# Editing a minibinder against a Rhodospirillales Hpt domain

The starting design was an 86-residue helical minibinder set against an Hpt domain-containing protein from Rhodospirillales. All structures and binding effects here came from a prediction model, not from laboratory tests.

Target sequence: MHEERDRKMEAVLARAQAAVADLAKSYGPSTLADLDRCASLLKAARADLATRAASIKELYGIAHNVKGQGGAFGYPLVTRIAHSLCTLVRQERDLSDADLGVVQAHLDALRLIITKDIKGEGGEVGPKLAARLENMVKAPG

Starting binder: MSLEEFERVIEKYAREIQNAESLEEIFRAFREFARIVFTAAEKASEERRRKYRELLERFEEKYKDSKNFKDQAVYHLFRELAEALE

This is the structural model for those sequences.
């Protein structure tokens, strides 16, 4: 009685799964491009105190998107480290040079995770890396 | 299903996908949305099905060029559904 509807629905679901799988293939390259932008913003923030706040504000927006997407695409470690980065840079106070060093450490870790394709929690090393970064945020200076 | 009701359903499931924390959650939300849409379309006139398709297409356009991957998922998923309403 509903055979045609069910047949069409299953075909749509199959195509939808394929479309999202294709989208997931671009997550790594797209995230690396985002991290490159963050690195440029950090460089600008180090070079010019007058524009630091604006550069860090844009960096926060990118990090927030990286955090929000990591879990859905199999990178919970990225989500955790990006959350730590967001906590540091969302502060309404000016960031010191020492704080910018902590930002750099987070970006380096995120780049490593993506370039080495470290999915999941990253074994025993991944949580230790994340905890080290989180501790730097709690006691930056 | 009224067009206003359909628009609310579109918005509800788009939000569920945007808030999902796994691919499994994304596909679960989309499967339920697709079931509702096909059930409504089966009972609808040709004119009403065309309006459902137009609403989906208008809604998905908002996400077509987004850099957010969950927005891109909404776009691709809803586009597949809209094309099936021809």
């Amino acid at each position: 009685m509903h055979e045609e509807r069910d047949r069409k629905m299953e075909a749509v679901l199959a195509r939808a799964q394929a479309a999202v799988a294709d989208l997931a293939k671009s997550y790594g390259p797209s995230t690396l491009a985002d991290l490159d932008r963050c690195a440029s913003l950090l460089k600008a923030a180090r070079a010019d105190l007058a524009t630091r706040a604006a550069s860090i504000k844009e960096l926060y927006g990118i990090a927030h998107n990286v955090k929000g997407q990591g879990g859905a695409f199999g990178y919970p470690l990225v989500t955790r480290i990006a959350h730590s980065l967001c906590t540091l840079v969302r502060q309404e106070r000016d960031l010191s040079d020492a704080d910018l060093g902590v930002v750099q450490a987070h970006l380096d870790a995120l780049r490593l995770i993506i370039t080495k394709d470290i999915k999941g929690e990253g074994g025993e090393v991944g949580p230790k890396l994340a905890a080290r970064l989180e501790n730097m945020v709690k006691a930056p200076g | 299903m009224s067009l206003e009701e359909f628009e609310r359903v579109i918005e509800k499931y788009a939000r569920e996908i945007q808030n999902a924390e796994s691919l499994e959650e994304i596909f679960r939300a989309f499967r339920e949305f697709a079931r509702i849409v096909f059930t409504a379309a089966e009972k609808a006139s040709e004119e009403r099905r065309r309006k459902y398709r137009e609403l989906l297409e208008r809604f998905e356009e908002k996400y077509k060029d987004s850099k957010n991957f969950k927005d891109q998922a909404v776009y691709h998923l809803f586009r597949e559904l809209a094309e099936a309403l021809e």

Binder helix 2 lay along a target helix, with F27, F30, A34 and F38 covering the stretch from R5 to V20. Binder R31, E42 and E80 formed salt bridges with target E10, R5 and R15, respectively. On binder helix 4, F69 sat among target L23, S26, Y27, S30, Q69 and F73. Each candidate made one edit to the running best, initially this design.

## The loops and helix 2

The binder edit E21→N was expected to leave affinity for the target intact. Both side chains only grazed target G71 and A72, so the charge on this loop residue seemed unimportant. E21 stayed.

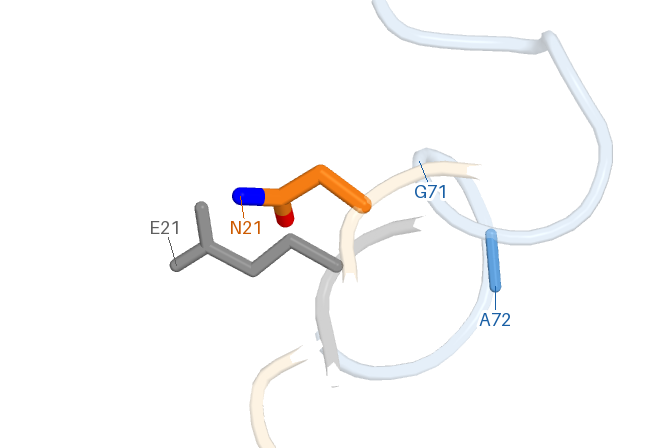
E21→N near target G71 and A72, with the old side chain gray, the new one orange and target residues blue. Throughout, dashed lines are the polar contacts of just the one model drawn; the discussion ignores those that don't recur across predictions.

Benchmarked against the running best, the A34→I variant ranked about equally for predicted binding. On helix 2, alanine had touched target M9, and isoleucine also reached V12 and L13. Binder F69 lost its backbone hydrogen bond to target Q69, however, so gains and losses may have cancelled. A34 stayed.

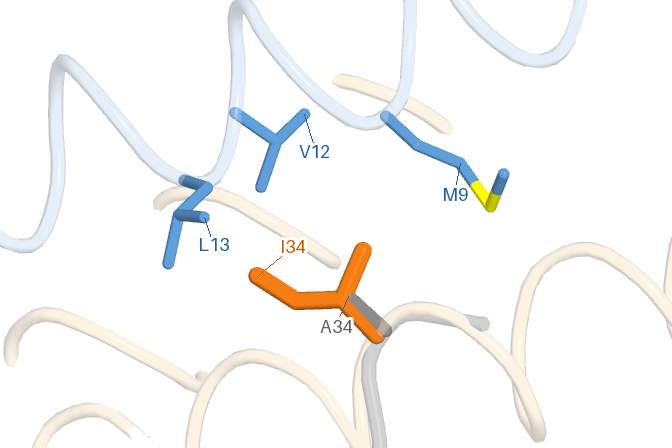
A34→I with target M9, V12 and L13.

Logged F38→H. Predicted affinity for the target: worsened. On helix 2, phenylalanine had covered target R5, K8, M9 and V12, while histidine held only R5 and M9. Binder R31 also lost its salt bridge to target E10. A polar ring probably suited this patch of hydrocarbon side chains and charged residues' stems poorly, and F38 stayed.

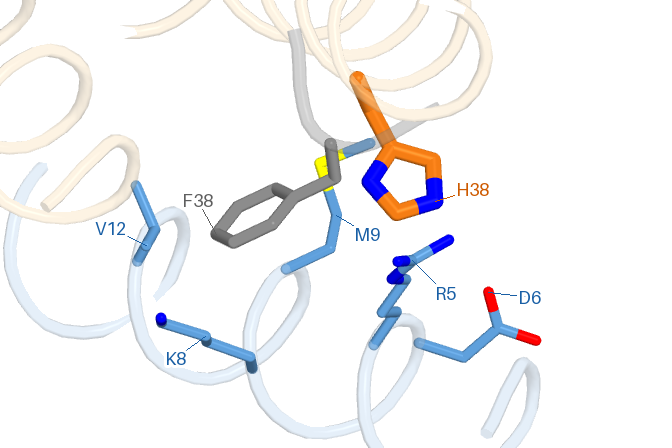
F38→H with target R5, D6, K8, M9 and V12.

With K67→H in the binder, the target was predicted to find it an essentially unchanged partner. Lysine and histidine alike only brushed target Q69 from a loop, leaving little to gain or lose. The edit was dropped.

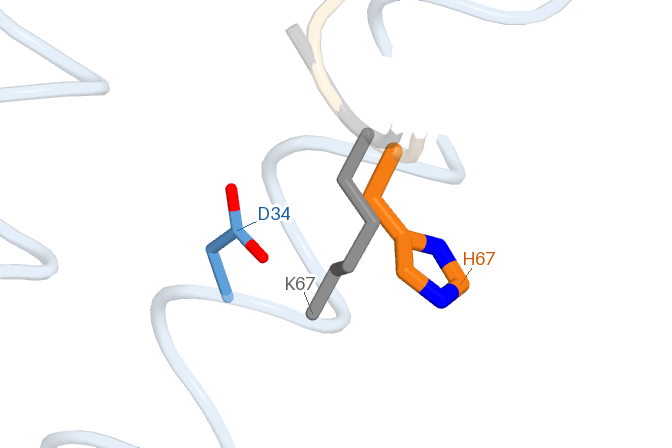
K67→H with target D34.

## Along the target helix from R5 to V20

From what the model said, A84→V likely had little effect on binding. Near the end of helix 4, alanine's backbone had hydrogen-bonded to target K8. Valine lost that bond and only skimmed target V12, suggesting the bond was dispensable. A84 stayed.

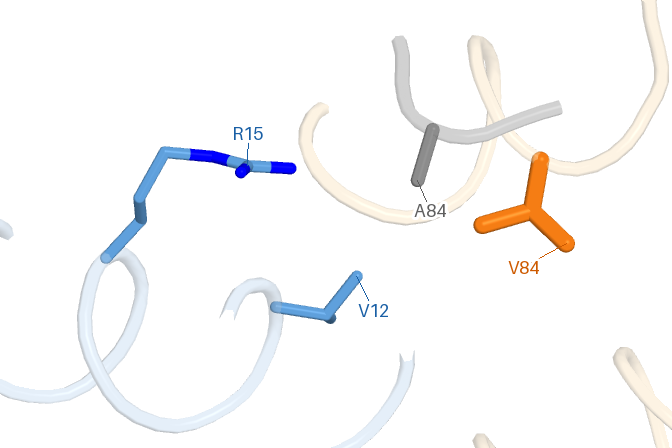
A84→V with target V12 and R15.

According to the prediction, the E42→D variant bound much like the running best. The shorter acid on helix 2 gave up a hydrogen bond to target H2 but kept the salt bridge to R5, so either length apparently served. E42 stayed.

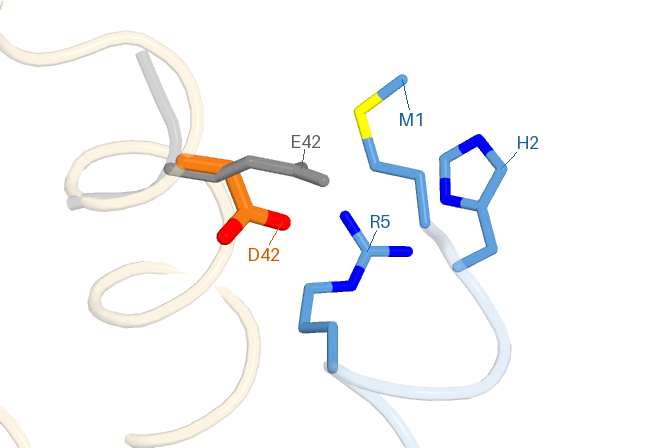
E42→D with target M1, H2 and R5.

L23→V in the binder was expected to leave affinity about the same. On helix 2, leucine had rested against target A72, whereas the shorter valine hardly reached A72 or V20. Small gains elsewhere, including binder F27 against target A16, may have compensated. Leucine stayed.

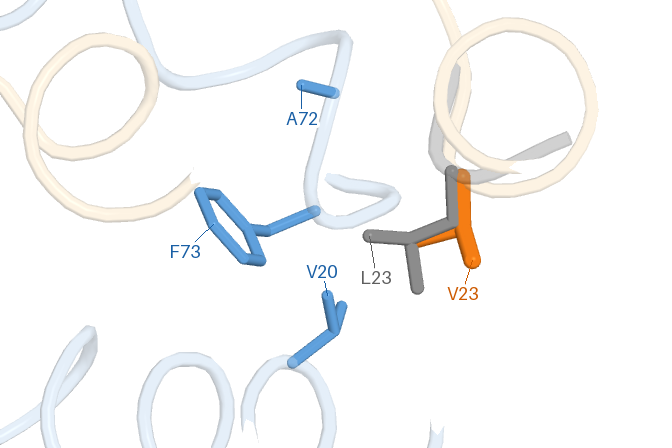
L23→V with target V20, A72 and F73.

Set against the running best, the E80→Y variant ranked about level for predicted binding. This helix 4 position traded its salt bridge with target R15 for ring contact with R15 and A16. A ring lying along arginine could plausibly replace a charge pair. E80 stayed.

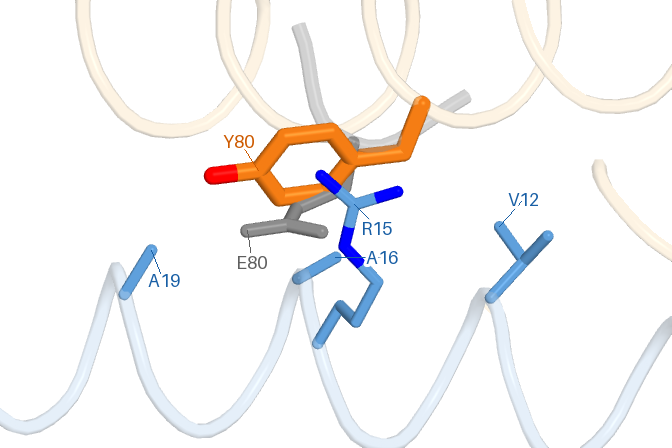
E80→Y with target V12, R15, A16 and A19.

Logged L77→F. Predicted affinity: maintained. From helix 4, leucine had spanned target A16 and V20. Phenylalanine kept only A16, while binder F30 picked up V20, so the larger ring seemed merely to redistribute the packing. L77 stayed.

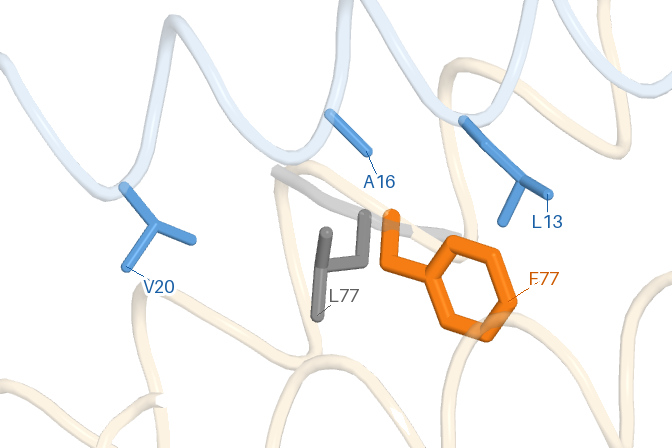
L77→F with target L13, A16 and V20.

With R31→K engineered in, the binder was predicted to be neither a tighter nor a looser partner. Lysine on helix 2 still lay against target L13 but lost arginine's salt bridge to E10, which therefore seemed to contribute little. R31 stayed.

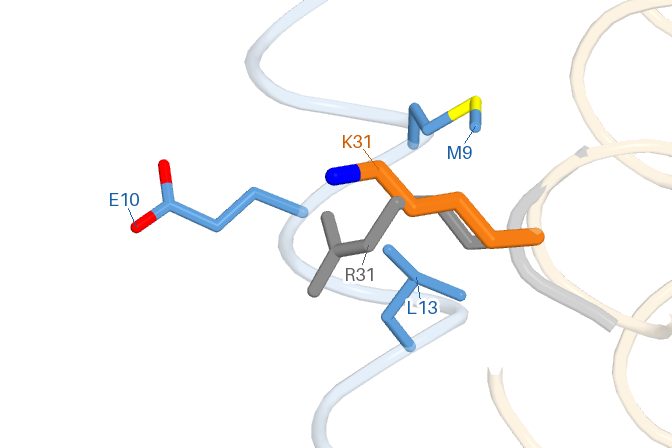
R31→K with target M9, E10 and L13.

## The site around target S26, Y27 and S30

From what the model said, F69→K likely enhanced binding. At the start of helix 4, lysine kept phenylalanine's contacts with target L23, Y27, Q69 and F73, and added hydrogen bonds to S26 and S30. Binder E21 also gained a backbone hydrogen bond with target A72. Lysine probably suited this mixed site because its carbon chain could lie along the rings while its amine reached the serine hydroxyls. This became the running best.

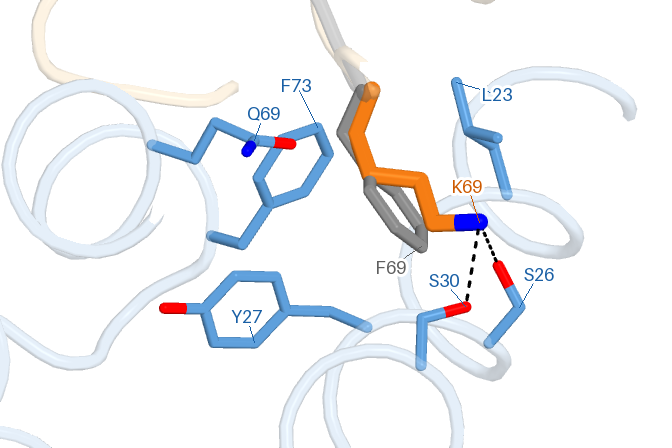
F69→K with target L23, S26, Y27, S30, Q69 and F73.

According to the prediction, the K69→Q variant bound the target worse than the running best. Glutamine still hydrogen-bonded to target S26 but lost S30 and L23. Polarity alone was apparently insufficient, and lysine's reach or charge may have mattered. K69 stayed.

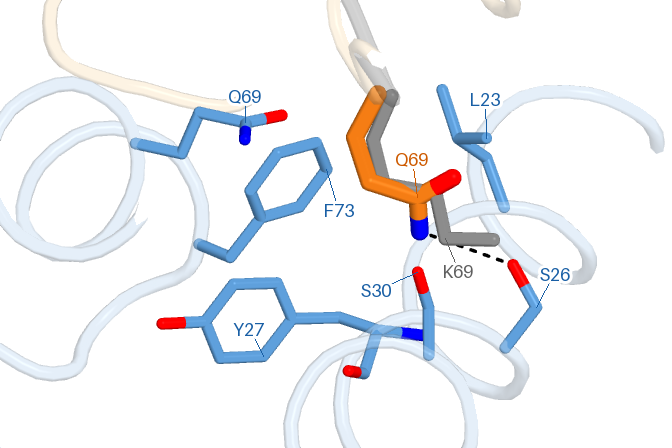
K69→Q with target L23, S26, Y27, S30, Q69 and F73.

## The patch around target R5 and M9

R35→E in the binder was expected to leave affinity largely intact. On helix 2, glutamate kept arginine's contact with target M9 and added a salt bridge to R5. Binder E21 meanwhile lost its backbone bond to target A72, and the new charge pair brought no evident net benefit. R35 stayed.

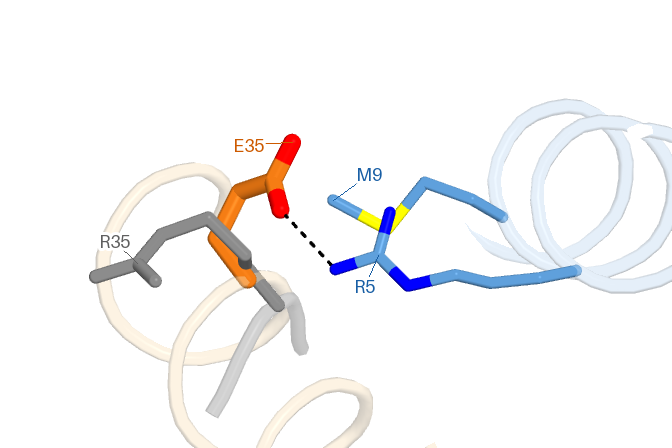
R35→E with target R5 and M9.

Benchmarked against the running best, the F38→L variant ranked about equally for predicted binding. Leucine held target K8 and M9 while releasing R5 and V12. Histidine had also shed contacts but had fared worse, which suggested that nonpolar character mattered more here than a ring or full coverage. F38 stayed.

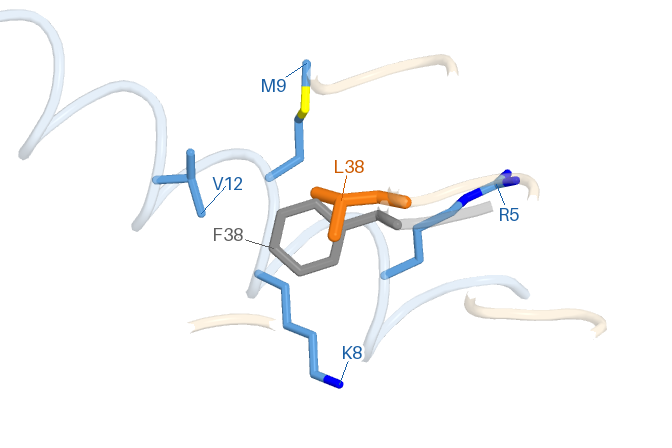
F38→L with target R5, K8, M9 and V12.

## Around target A72, and the end of helix 4

Logged L23→V again, now alongside K69. Predicted affinity: maintained. In this background, binder L23 touched target A72 and F73 and shared a backbone hydrogen bond with A72. Valine kept that bond and touched V20 and F73, so either aliphatic residue seemed adequate. Leucine stayed.

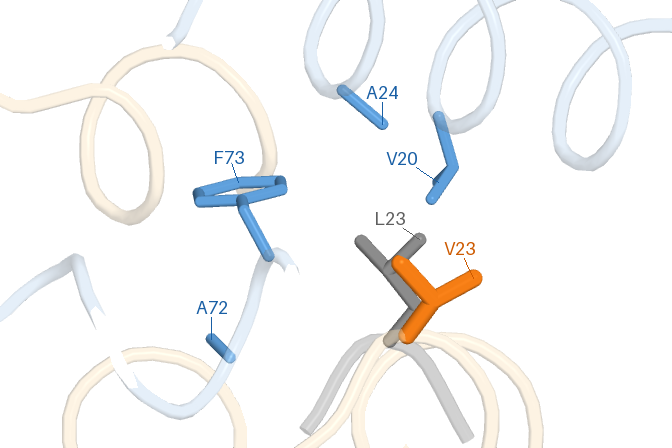
L23→V with target V20, A24, A72 and F73.

With A20→I in the binder, the target was predicted to find it a looser partner. The loop alanine had grazed target A72, but isoleucine made no lasting contact. Binder L23 lost its backbone bond to A72 and its contact with F73, and binder K69 lost its hydrogen bond to target S30. The added bulk may have shifted the loop and its neighbours. A20 stayed.

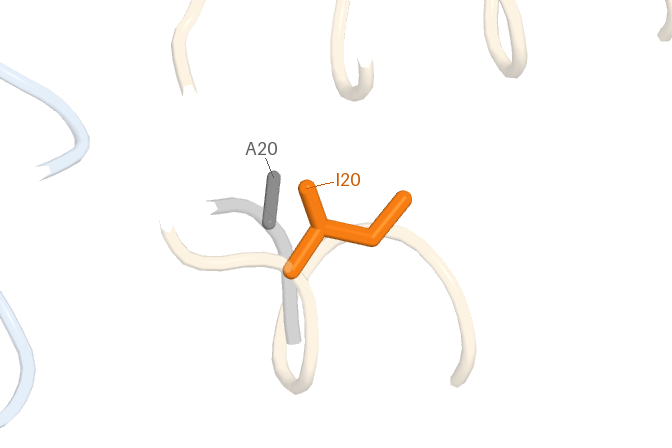
Close-up of A20→I, with no target residue near enough to be drawn.

From what the model said, A84→Y likely made little difference to binding. Tyrosine leaned on target K8 in place of the backbone hydrogen bond. Together with the valine result, this suggested a permissive edge of the interface. A84 stayed.

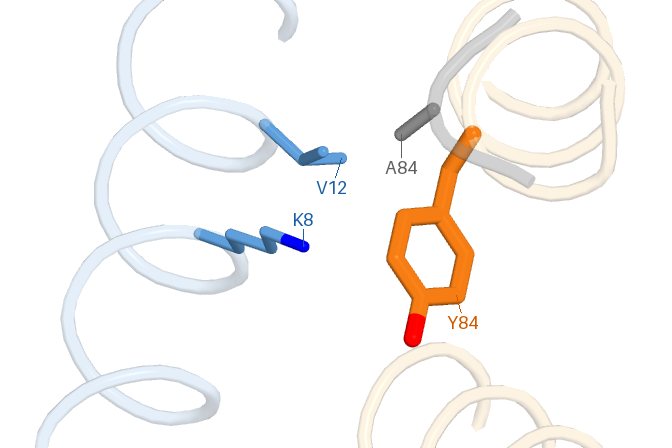
A84→Y with target K8 and V12.

According to the prediction, the A73→I variant bound worse than the running best. On helix 4, alanine had scarcely reached target L23, whereas isoleucine pressed against V20, L23 and F73. Yet binder E21 and L23 both lost their backbone bonds to target A72. The larger side chain probably acted as a wedge, and A73 stayed.

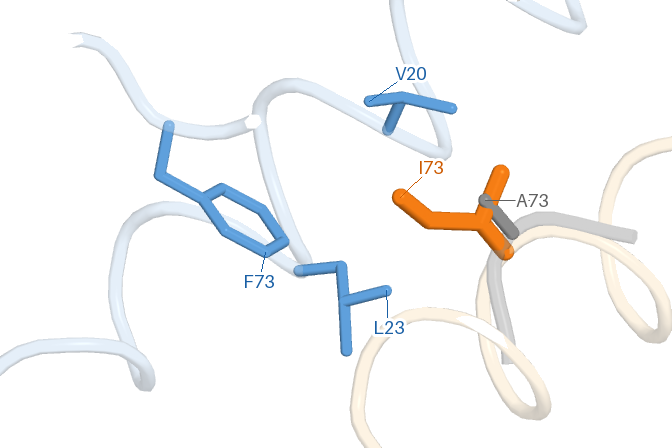
A73→I with target V20, L23 and F73.

## Helix 2 opposite target Q17

F27→N in the binder was expected to raise affinity for the target. In the running best, phenylalanine touched target L13 and Q17, and asparagine kept only Q17. Binder I26 and F30 gained contact with target V20, and binder A34 with L13, though other packing was lost. A smaller, polar residue may have suited the glutamine and let the helix settle, but the contacts did not clearly explain the gain. The edit was kept.

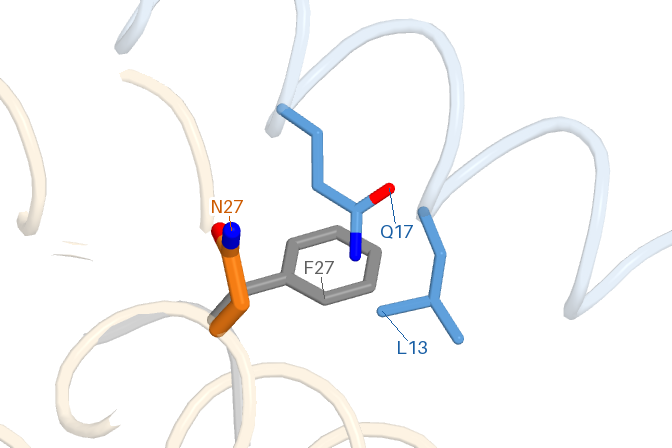
F27→N with target L13 and Q17.

## What this target wants

The best design carried F69→K and F27→N. It ranked far above the start for predicted binding, with a confidently modelled interface.

Final binder: MSLEEFERVIEKYAREIQNAESLEEINRAFREFARIVFTAAEKASEERRRKYRELLERFEEKYKDSKNKKDQAVYHLFRELAEALE

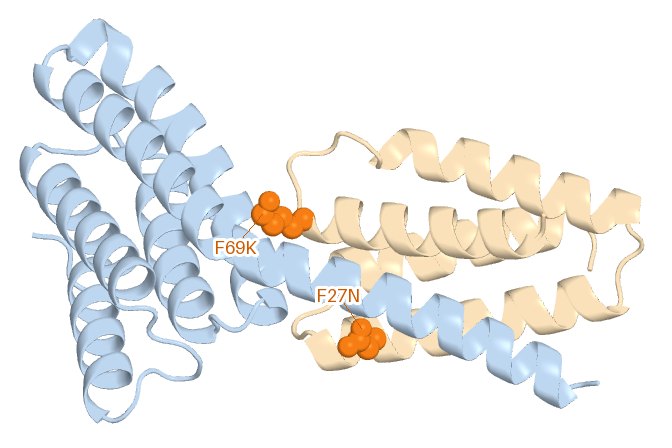
The final complex, with the target pale blue, the binder pale orange and side chains that differ from the start as orange spheres.

The predictions favored lysine at binder position 69, where it lay along target Y27 and F73 and hydrogen-bonded to S26 and S30. They preferred asparagine to phenylalanine at 27, facing target Q17. Nonpolar binder residues L23, I26, F30, A34, F38 and L81 supplied much of the packing over the target's M9 to A24 stretch and F73, with either phenylalanine or leucine acceptable at 38.

Salt bridges from binder R31, E42 and E80 flanked this packing, though those at 31 and 80 could each be given up without a clear predicted cost. Binder positions 21, 67 and 84 tolerated the edits tried.

The predictions argued against histidine at 38 and against trading K69 for glutamine. They also favored small alanines at binder positions 20 and 73, where isoleucine cost binder L23 its backbone hydrogen bond to target A72. Extra hydrophobic contact was no advantage when it disturbed the surrounding fit.